# Mutations of a minibinder against a STAS domain

The minibinder covers a mostly helical surface of a STAS domain-containing protein from Eubacteriales, where aliphatic and aromatic side chains lie among charged and polar ones.

Target sequence: MVKIWMEQGRIYVGGIIINHHFKKVQRALEEMAREESRMVVDLGELEFIDETGVSQLLGMIDRFNDRGIQVELINAQDKVLARFLQVGARLWLDKQLFSKVG

Starting binder: SSEKGKVIEEIYAGWIESVLELAKEYPEDYRELKRAFDRYMRVARRGEDTREPFLELLYVAAGVLQRLEARARAAQ

Co-folded model of the target and the binder:
């Protein structure tokens, strides 16, 4: 079960992101983006994120960046960080998330 | 044009710096990761194509973190 809350201008995401849980994260980020041009997302209480969740989160950050909105992810636990690293390498190989600079 | 993926590279580079700190107690892992990280940073600072150095950095960092996690589990 995913938990999302805001404190002192940061978005905190905790618990587990699988299946449709990312829609709650997406909604929170979109709401914050309406008021801020820089967002900090604290992942310190995130225990697990599936591959789809990683892909969706990175894709969304990239789209926010295209809109001039900066997103920083902080405090991921080592097990979650390992997940991000592994998925990132695969996405780069498949070029699904990152396109060649012209 | 596009700087797609640059913000993602920056996010990952920051995380990998944290993996470097974790790896300091394991000299072989630290040296391997440090070498890949410094190579990536040099290419990035020059404004050159970072795709290959970044991909190598990701694979090295993932491997190092996996070994660190395996060591932590063995210590339990």
């Amino acid at each position: 079960m995913v938990k999302i809350w805001m404190e002192q201008g940061r978005i905190y995401v905790g618990g587990i992101i699988i299946n449709h849980h990312f829609k709650k994260v997406q909604r929170a980020l979109e709401e914050m983006a309406r008021e801020e041009s820089r967002m900090v997302v604290d992942l310190g209480e995130l225990e697990f994120i599936d591959e789809t969740g990683v892909s969706q989160l990175l894709g969304m950050i990239d789209r926010f960046n295209d809109r001039g909105i900066q997103v920083e992810l902080i405090n991921a636990q080592d097990k979650v960080l390992a997940r991000f690293l592994q998925v990132g390498a695969r996405l780069w190989l498949d070029k699904q998330l990152f396109s060649k600079v012209g | 044009s596009s700087e797609k993926g640059k913000v993602i590279e920056e996010i990952y580079a920051g995380w990998i710096e944290s993996v470097l700190e974790l790896a300091k107690e394991y000299p072989e892992d630290y040296r391997e990761l440090k070498r890949a990280f410094d190579r990536y940073m040099r290419v990035a600072r020059r404004g050159e194509d970072t795709r290959e150095p970044f991909l190598e950095l990701l694979y090295v960092a993932a491997g190092v973190l996996q070994r660190l996690e395996a060591r932590a589990r063995a210590a339990q």

All structures here, and all gains, losses and neutral effects, are computed rather than measured. Each trial mutates the parent, the best design so far, and a mutation is carried forward only if it improves on that design.

## Trial 1: L65K

Leu65, on binder helix 3, rests against the target's Asp78, Leu81 and Ala82. In our computational screen, L65K is predicted to weaken binding greatly. The variant cannot be placed reliably on the target. Lysine could pair with Asp78, but its charge probably suits the nonpolar neighbours poorly.

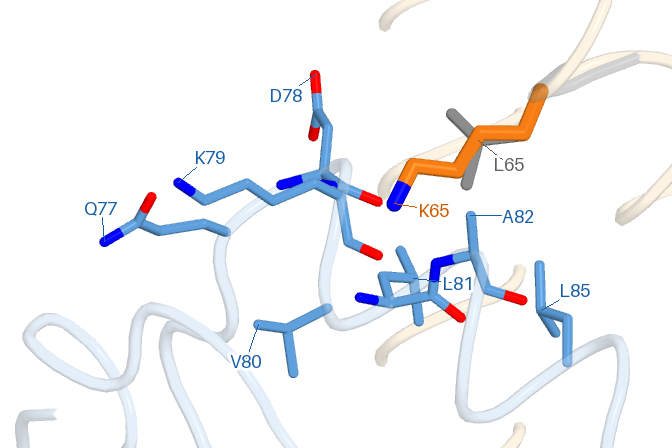
L65K near target Asp78, Leu81 and Ala82, with the old side chain gray, the new one orange and target residues blue. In every panel, a dashed line is a polar contact in that particular model; the text follows the consensus of the predictions, so the two can differ.

## Trial 2: Y12F

Tyr12, on binder helix 1, contacts target Leu58, Phe84, Leu85 and Gly88 and hydrogen-bonds to the Phe84 backbone. Swapping in Y12F is expected to give a weaker binder. Phenylalanine keeps the other partners but loses Phe84, and binder Glu9 leaves target Trp92. The missing hydroxyl probably anchors the ring in the parent.

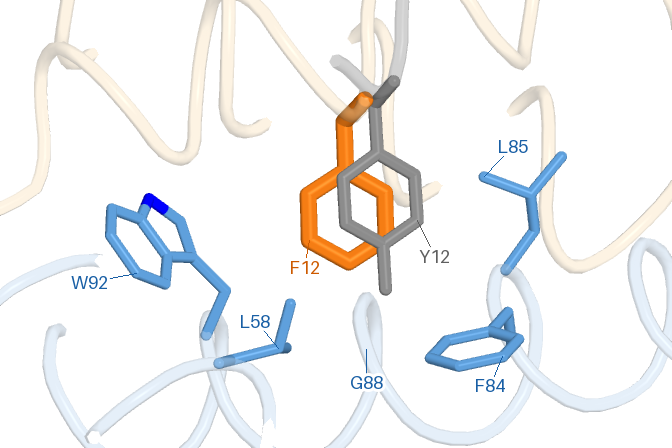
Y12F with target Leu58, Phe84, Leu85, Gly88 and Trp92.

## Trial 3: W15E

Trp15, on binder helix 1, lies against target Leu73, Leu81 and Phe84 and hydrogen-bonds to the backbone of Leu73, a strand residue. With W15E, modelled binding would probably be severely compromised. No dependable complex emerges, plausibly because a charge replaces a broad ring in a hydrophobic site.

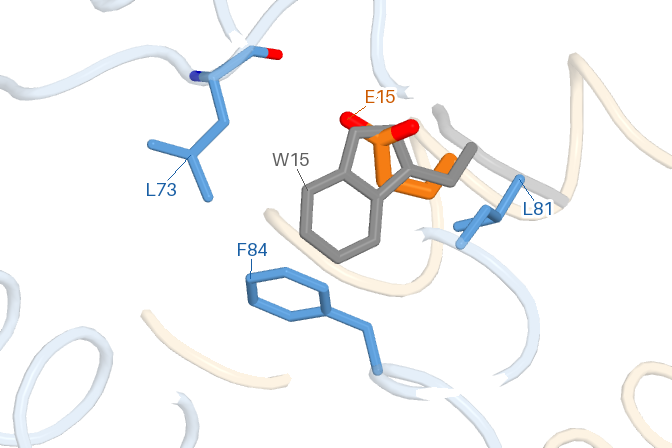
W15E with target Leu73, Leu81 and Phe84.

## Trial 4: I8S

Ile8, on binder helix 1, meets the target's Leu58, Ile61 and Trp92. The screen predicts that I8S weakens binding sharply. The binder's placement becomes uncertain, and serine is probably too small and polar to cover this patch.

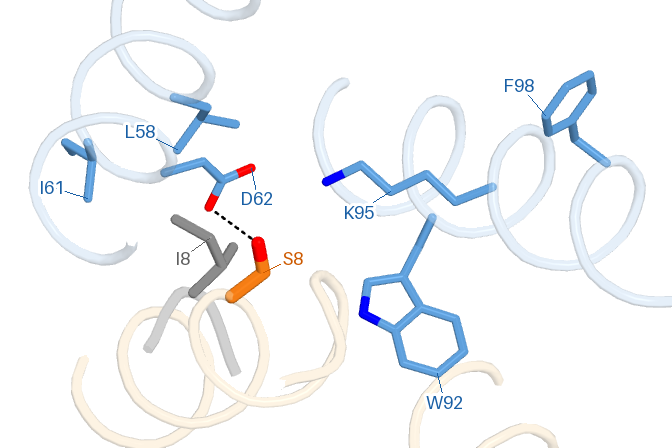
I8S with target Leu58, Ile61 and Trp92.

## Trial 5: L58Y

The binder's own Leu58, on helix 3, sits against target Ala89. Introducing L58Y is expected to leave a far weaker binder. No trustworthy arrangement is found. Alanine lets a partner helix approach closely, which may leave no room for a tyrosine ring.

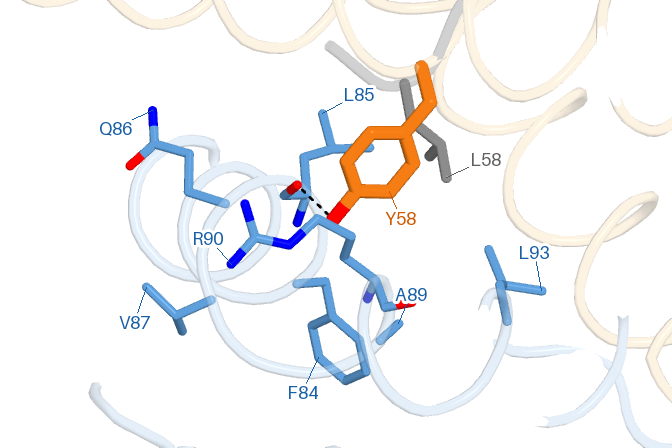
L58Y with target Leu85, Ala89 and Leu93.

## Trial 6: W15D

Aspartate replaces binder Trp15, the ring that covers target Leu73, Leu81 and Phe84. If W15D were made, predicted binding would suffer badly. The complex is poorly defined, as with glutamate. Neither carboxylate can donate the backbone hydrogen bond, and both are probably costly to bury.

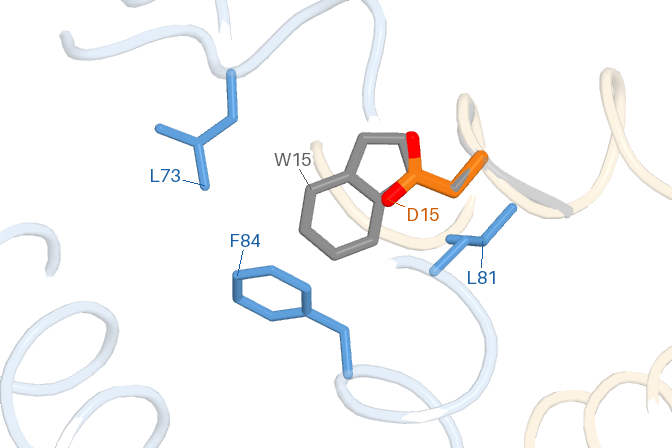
W15D with target Leu73, Leu81 and Phe84.

## Trial 7: I8L

Binder Ile8, which touches target Leu58, Ile61 and Trp92, becomes its isomer leucine. I8L is predicted to leave binding about unchanged and is not kept. Leucine retains Leu58 and Ile61 but loses Trp92, suggesting that aliphatic bulk against the first pair is sufficient.

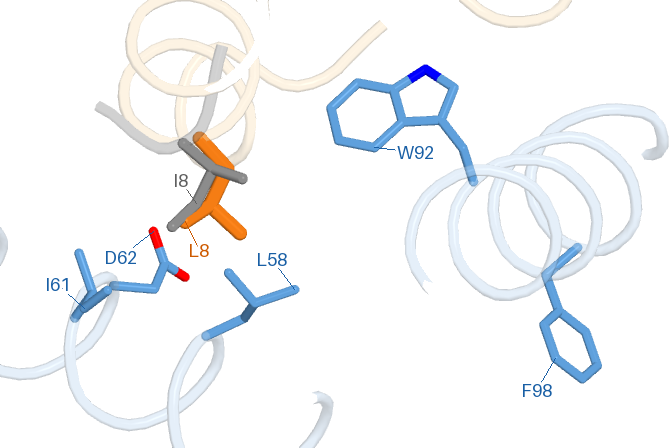
I8L with target Leu58, Ile61 and Trp92.

## Trial 8: I8F

Phenylalanine takes the place of binder Ile8 beside target Leu58, Ile61 and Trp92. Swapping in I8F is expected to produce a much weaker binder. Its contacts cannot be assigned reliably. Since leucine is tolerated, the ring's size or shape is the likely problem.

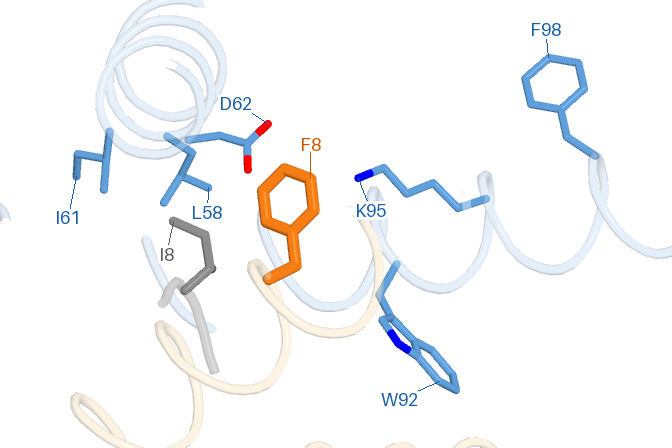
I8F with target Leu58, Ile61 and Trp92.

## Trial 9: G5M

Gly5, in the loop before binder helix 1, hydrogen-bonds through its backbone to target Asp62. With G5M, computed binding would probably be compromised. The variant has no well-defined position on the target. A side chain here may crowd the contact or restrict a backbone conformation open to glycine.

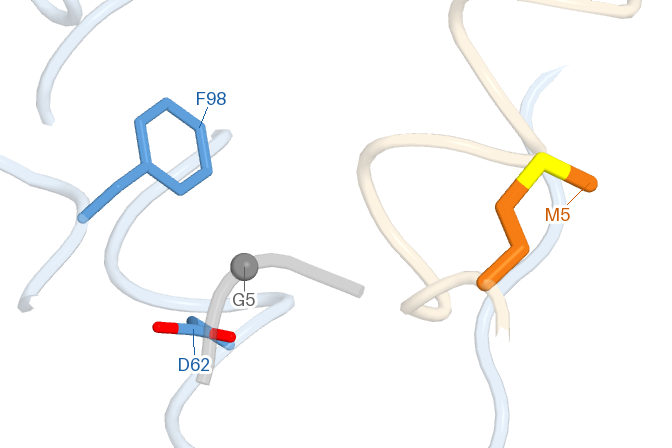
G5M with target Asp62 and Phe98.

## Trial 10: E69D

Glu69, on binder helix 3, leans on target Lys79. In the screen, E69D is predicted to leave binding much the same, so the parent stays. The shorter side chain only grazes target Asp78, while target Trp92 gains contact with binder Leu55 and loses it with Ile8. The Lys79 contact appears dispensable.

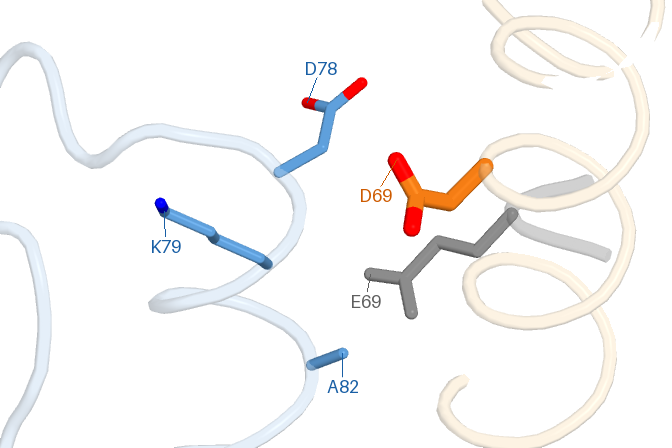
E69D with target Asp78, Lys79 and Ala82.

## Trial 11: A61L

Ala61, on binder helix 3, makes only light contact with target Leu85. Substituting A61L is expected to yield a far weaker binder. No reliable complex results, which suggests that the space around alanine is too tight for leucine.

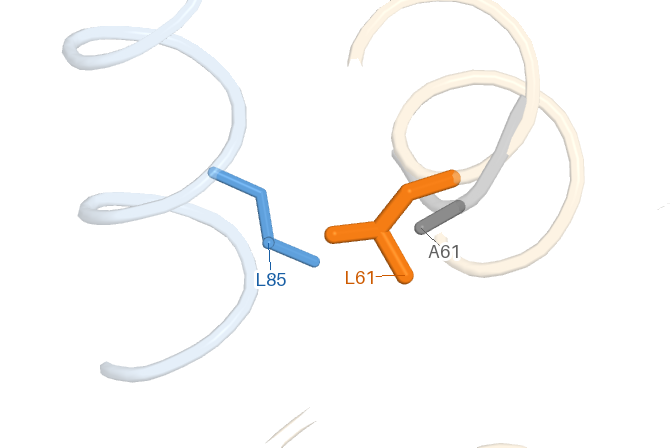
A61L with target Leu85.

## Trial 12: S2G

Ser2, in the binder's N-terminal loop, has no persistent contact with the target. If S2G were made, predicted binding would be essentially untouched, and the mutation is not retained. Glycine forms no lasting contact either, consistent with a position outside the interface.

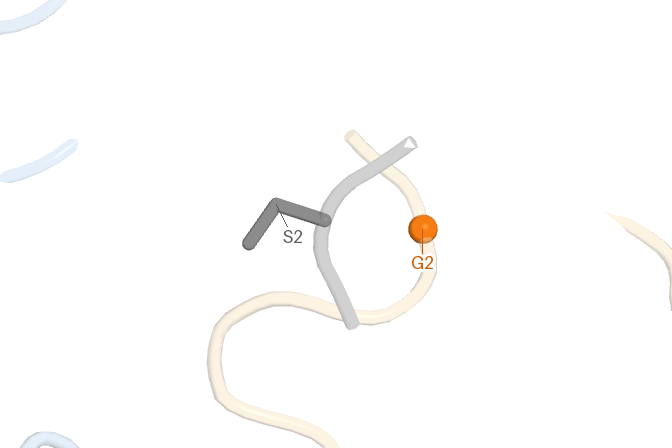
S2G, with no target residue close enough to be drawn.

## Trial 13: L65A

Alanine shortens binder Leu65, which reaches target Asp78, Leu81 and Ala82. L65A is predicted to weaken binding severely. The binding mode becomes uncertain even though no charge is added. Together with L65K, this suggests that leucine's nonpolar bulk is itself needed.

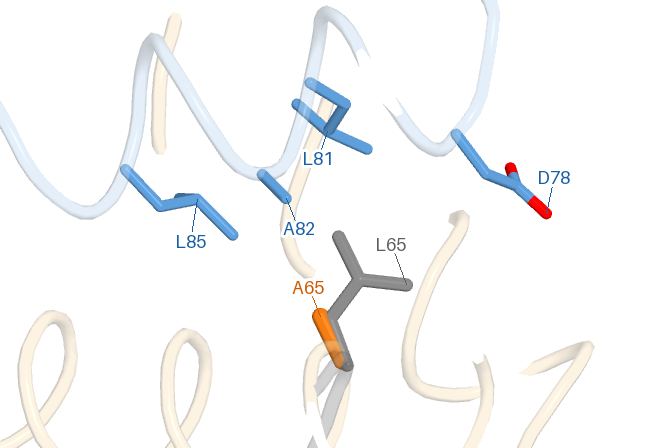
L65A with target Asp78, Leu81, Ala82 and Leu85.

## Trial 14: I8Y

Tyrosine replaces binder Ile8 opposite target Leu58, Ile61 and Trp92. Swapping in I8Y is expected to leave a much weaker binder. As with phenylalanine, no convincing placement is found. The site seems to require a medium-sized aliphatic side chain.

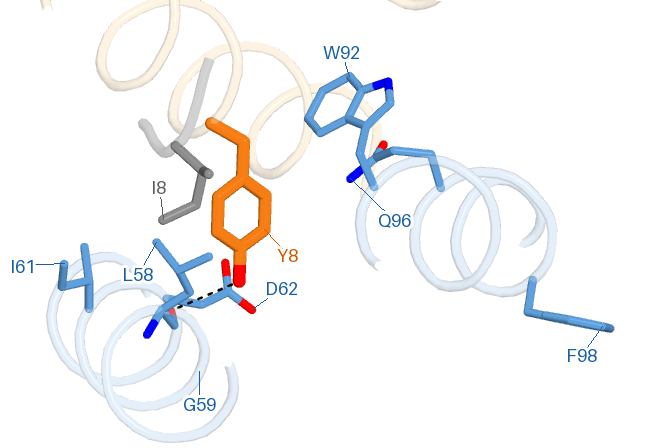
I8Y with target Leu58, Ile61, Asp62 and Trp92.

## Trial 15: R51N

Arg51, on binder helix 3, brushes target Trp92, Lys95, Ser99 and Lys100. With R51N, modelled binding would probably be greatly improved, and this variant becomes the parent.

Asn51 only skims target Trp92, Lys95 and Gln96. Elsewhere, binder Leu55 gains contact with Trp92, while binder Trp15 loses its hydrogen bond to target Leu73. These contacts alone do not explain so large a gain. One plausible reason is that removing arginine relieves repulsion from the nearby target lysines.

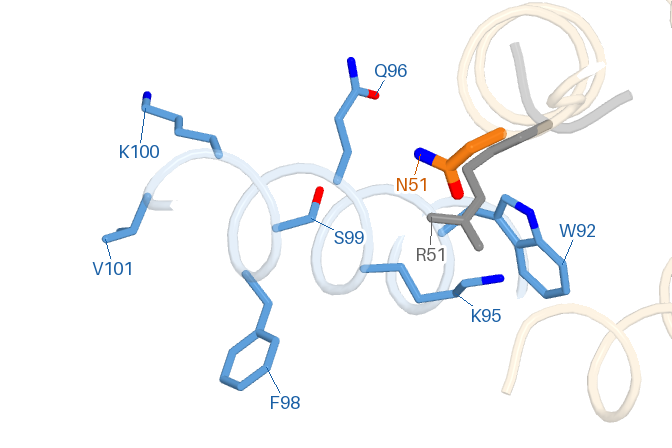
R51N with target Trp92, Lys95, Gln96, Ser99 and Lys100.

## Trial 16: L58W

In the parent carrying R51N, binder Leu58 fits against target Gly88, Ala89 and Trp92. Our screen predicts that L58W weakens binding greatly. The complex cannot be modelled with confidence. As with tyrosine, a large ring probably holds the facing helices apart.

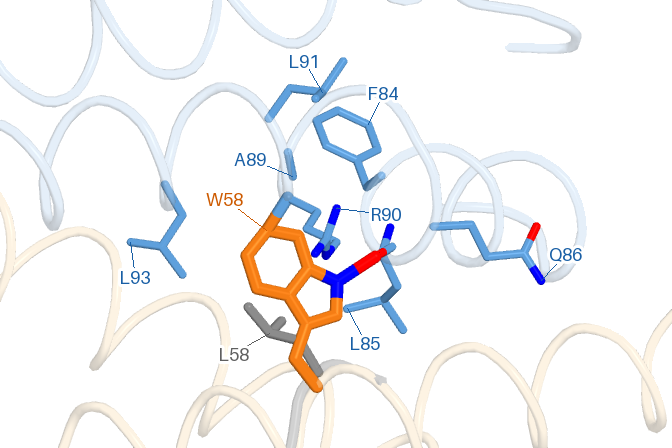
L58W with target Leu85, Ala89 and Leu93.

## Trial 17: Y12L

Binder Tyr12 still touches target Leu58, Phe84, Leu85 and Gly88 and bonds to the Phe84 backbone. Introducing Y12L is expected to give a far weaker binder. Unlike phenylalanine in the earlier parent, leucine supports no reliable placement, suggesting that the ring contributes as well as the hydroxyl.

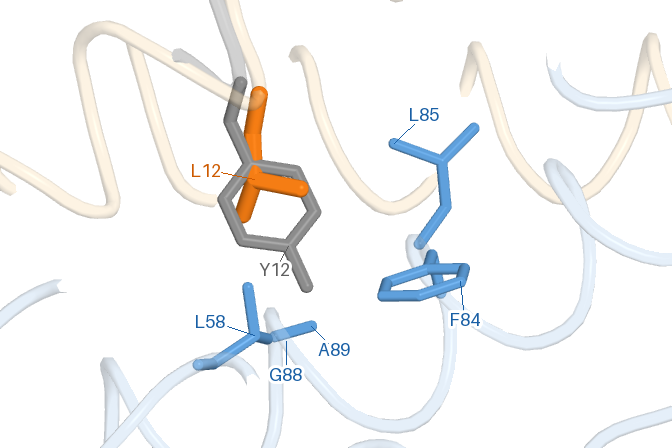
Y12L with target Leu58, Phe84, Leu85 and Gly88.

## Trial 18: L22E

Leu22, on binder helix 1, just reaches target Asp78. If L22E were made, predicted binding would be improved, and the mutation joins R51N in the parent.

Glu22 lies near the similarly charged Asp78, so its direct contact does not explain the gain. The benefit may be indirect: binder Glu9 gains a hydrogen bond to target Trp92, and binder Trp15 recovers its bond to the target's Leu73 backbone.

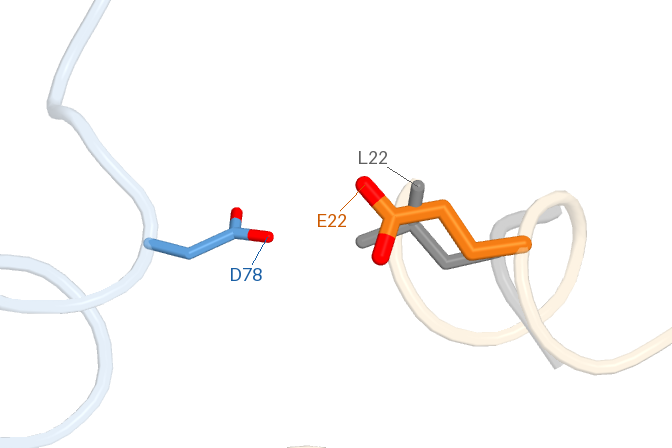
L22E with target Asp78.

## The R51N+L22E design

The best design overall is R51N+L22E. It is predicted to bind far better than the starting binder, through a confidently modelled interface.

Final sequence: SSEKGKVIEEIYAGWIESVLEEAKEYPEDYRELKRAFDRYMRVARRGEDTNEPFLELLYVAAGVLQRLEARARAAQ

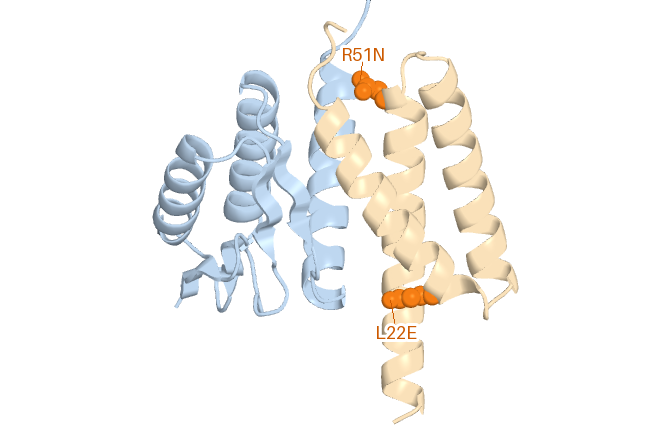
The whole R51N+L22E complex, with the target pale blue, the binder pale orange and the mutated side chains as orange spheres.

## What the target wants from a binder

The predictions favor a closely fitted hydrophobic face built from binder helices 1 and 3. On helix 1, they favor isoleucine or leucine at position 8, against target Leu58 and Ile61. Binder Tyr12 and Trp15 each combine an aromatic ring with a hydrogen bond to the target backbone, at Phe84 and Leu73 respectively. On helix 3, the preference is for leucine at position 58 against target Ala89, a small alanine at 61 beside target Leu85, and leucine at 65 over target Leu81 and Ala82. Binder Phe54 and Leu55 cover target Trp92, although no trial tests them.

At the binder's rim, the predictions favor glycine over methionine at position 5, asparagine over arginine at 51 near the target's lysines, and, for less clear reasons, glutamate over leucine at 22. Positions 2 and 69 tolerate the small changes tried.

The changes to avoid, on these predictions, are adding charge to the hydrophobic face, trimming its large side chains, removing the Tyr12 hydroxyl, and adding bulk at binder positions 8, 58 or 61. Both predicted gains come from lightly contacting positions at the edge, with the central side chains left as they are.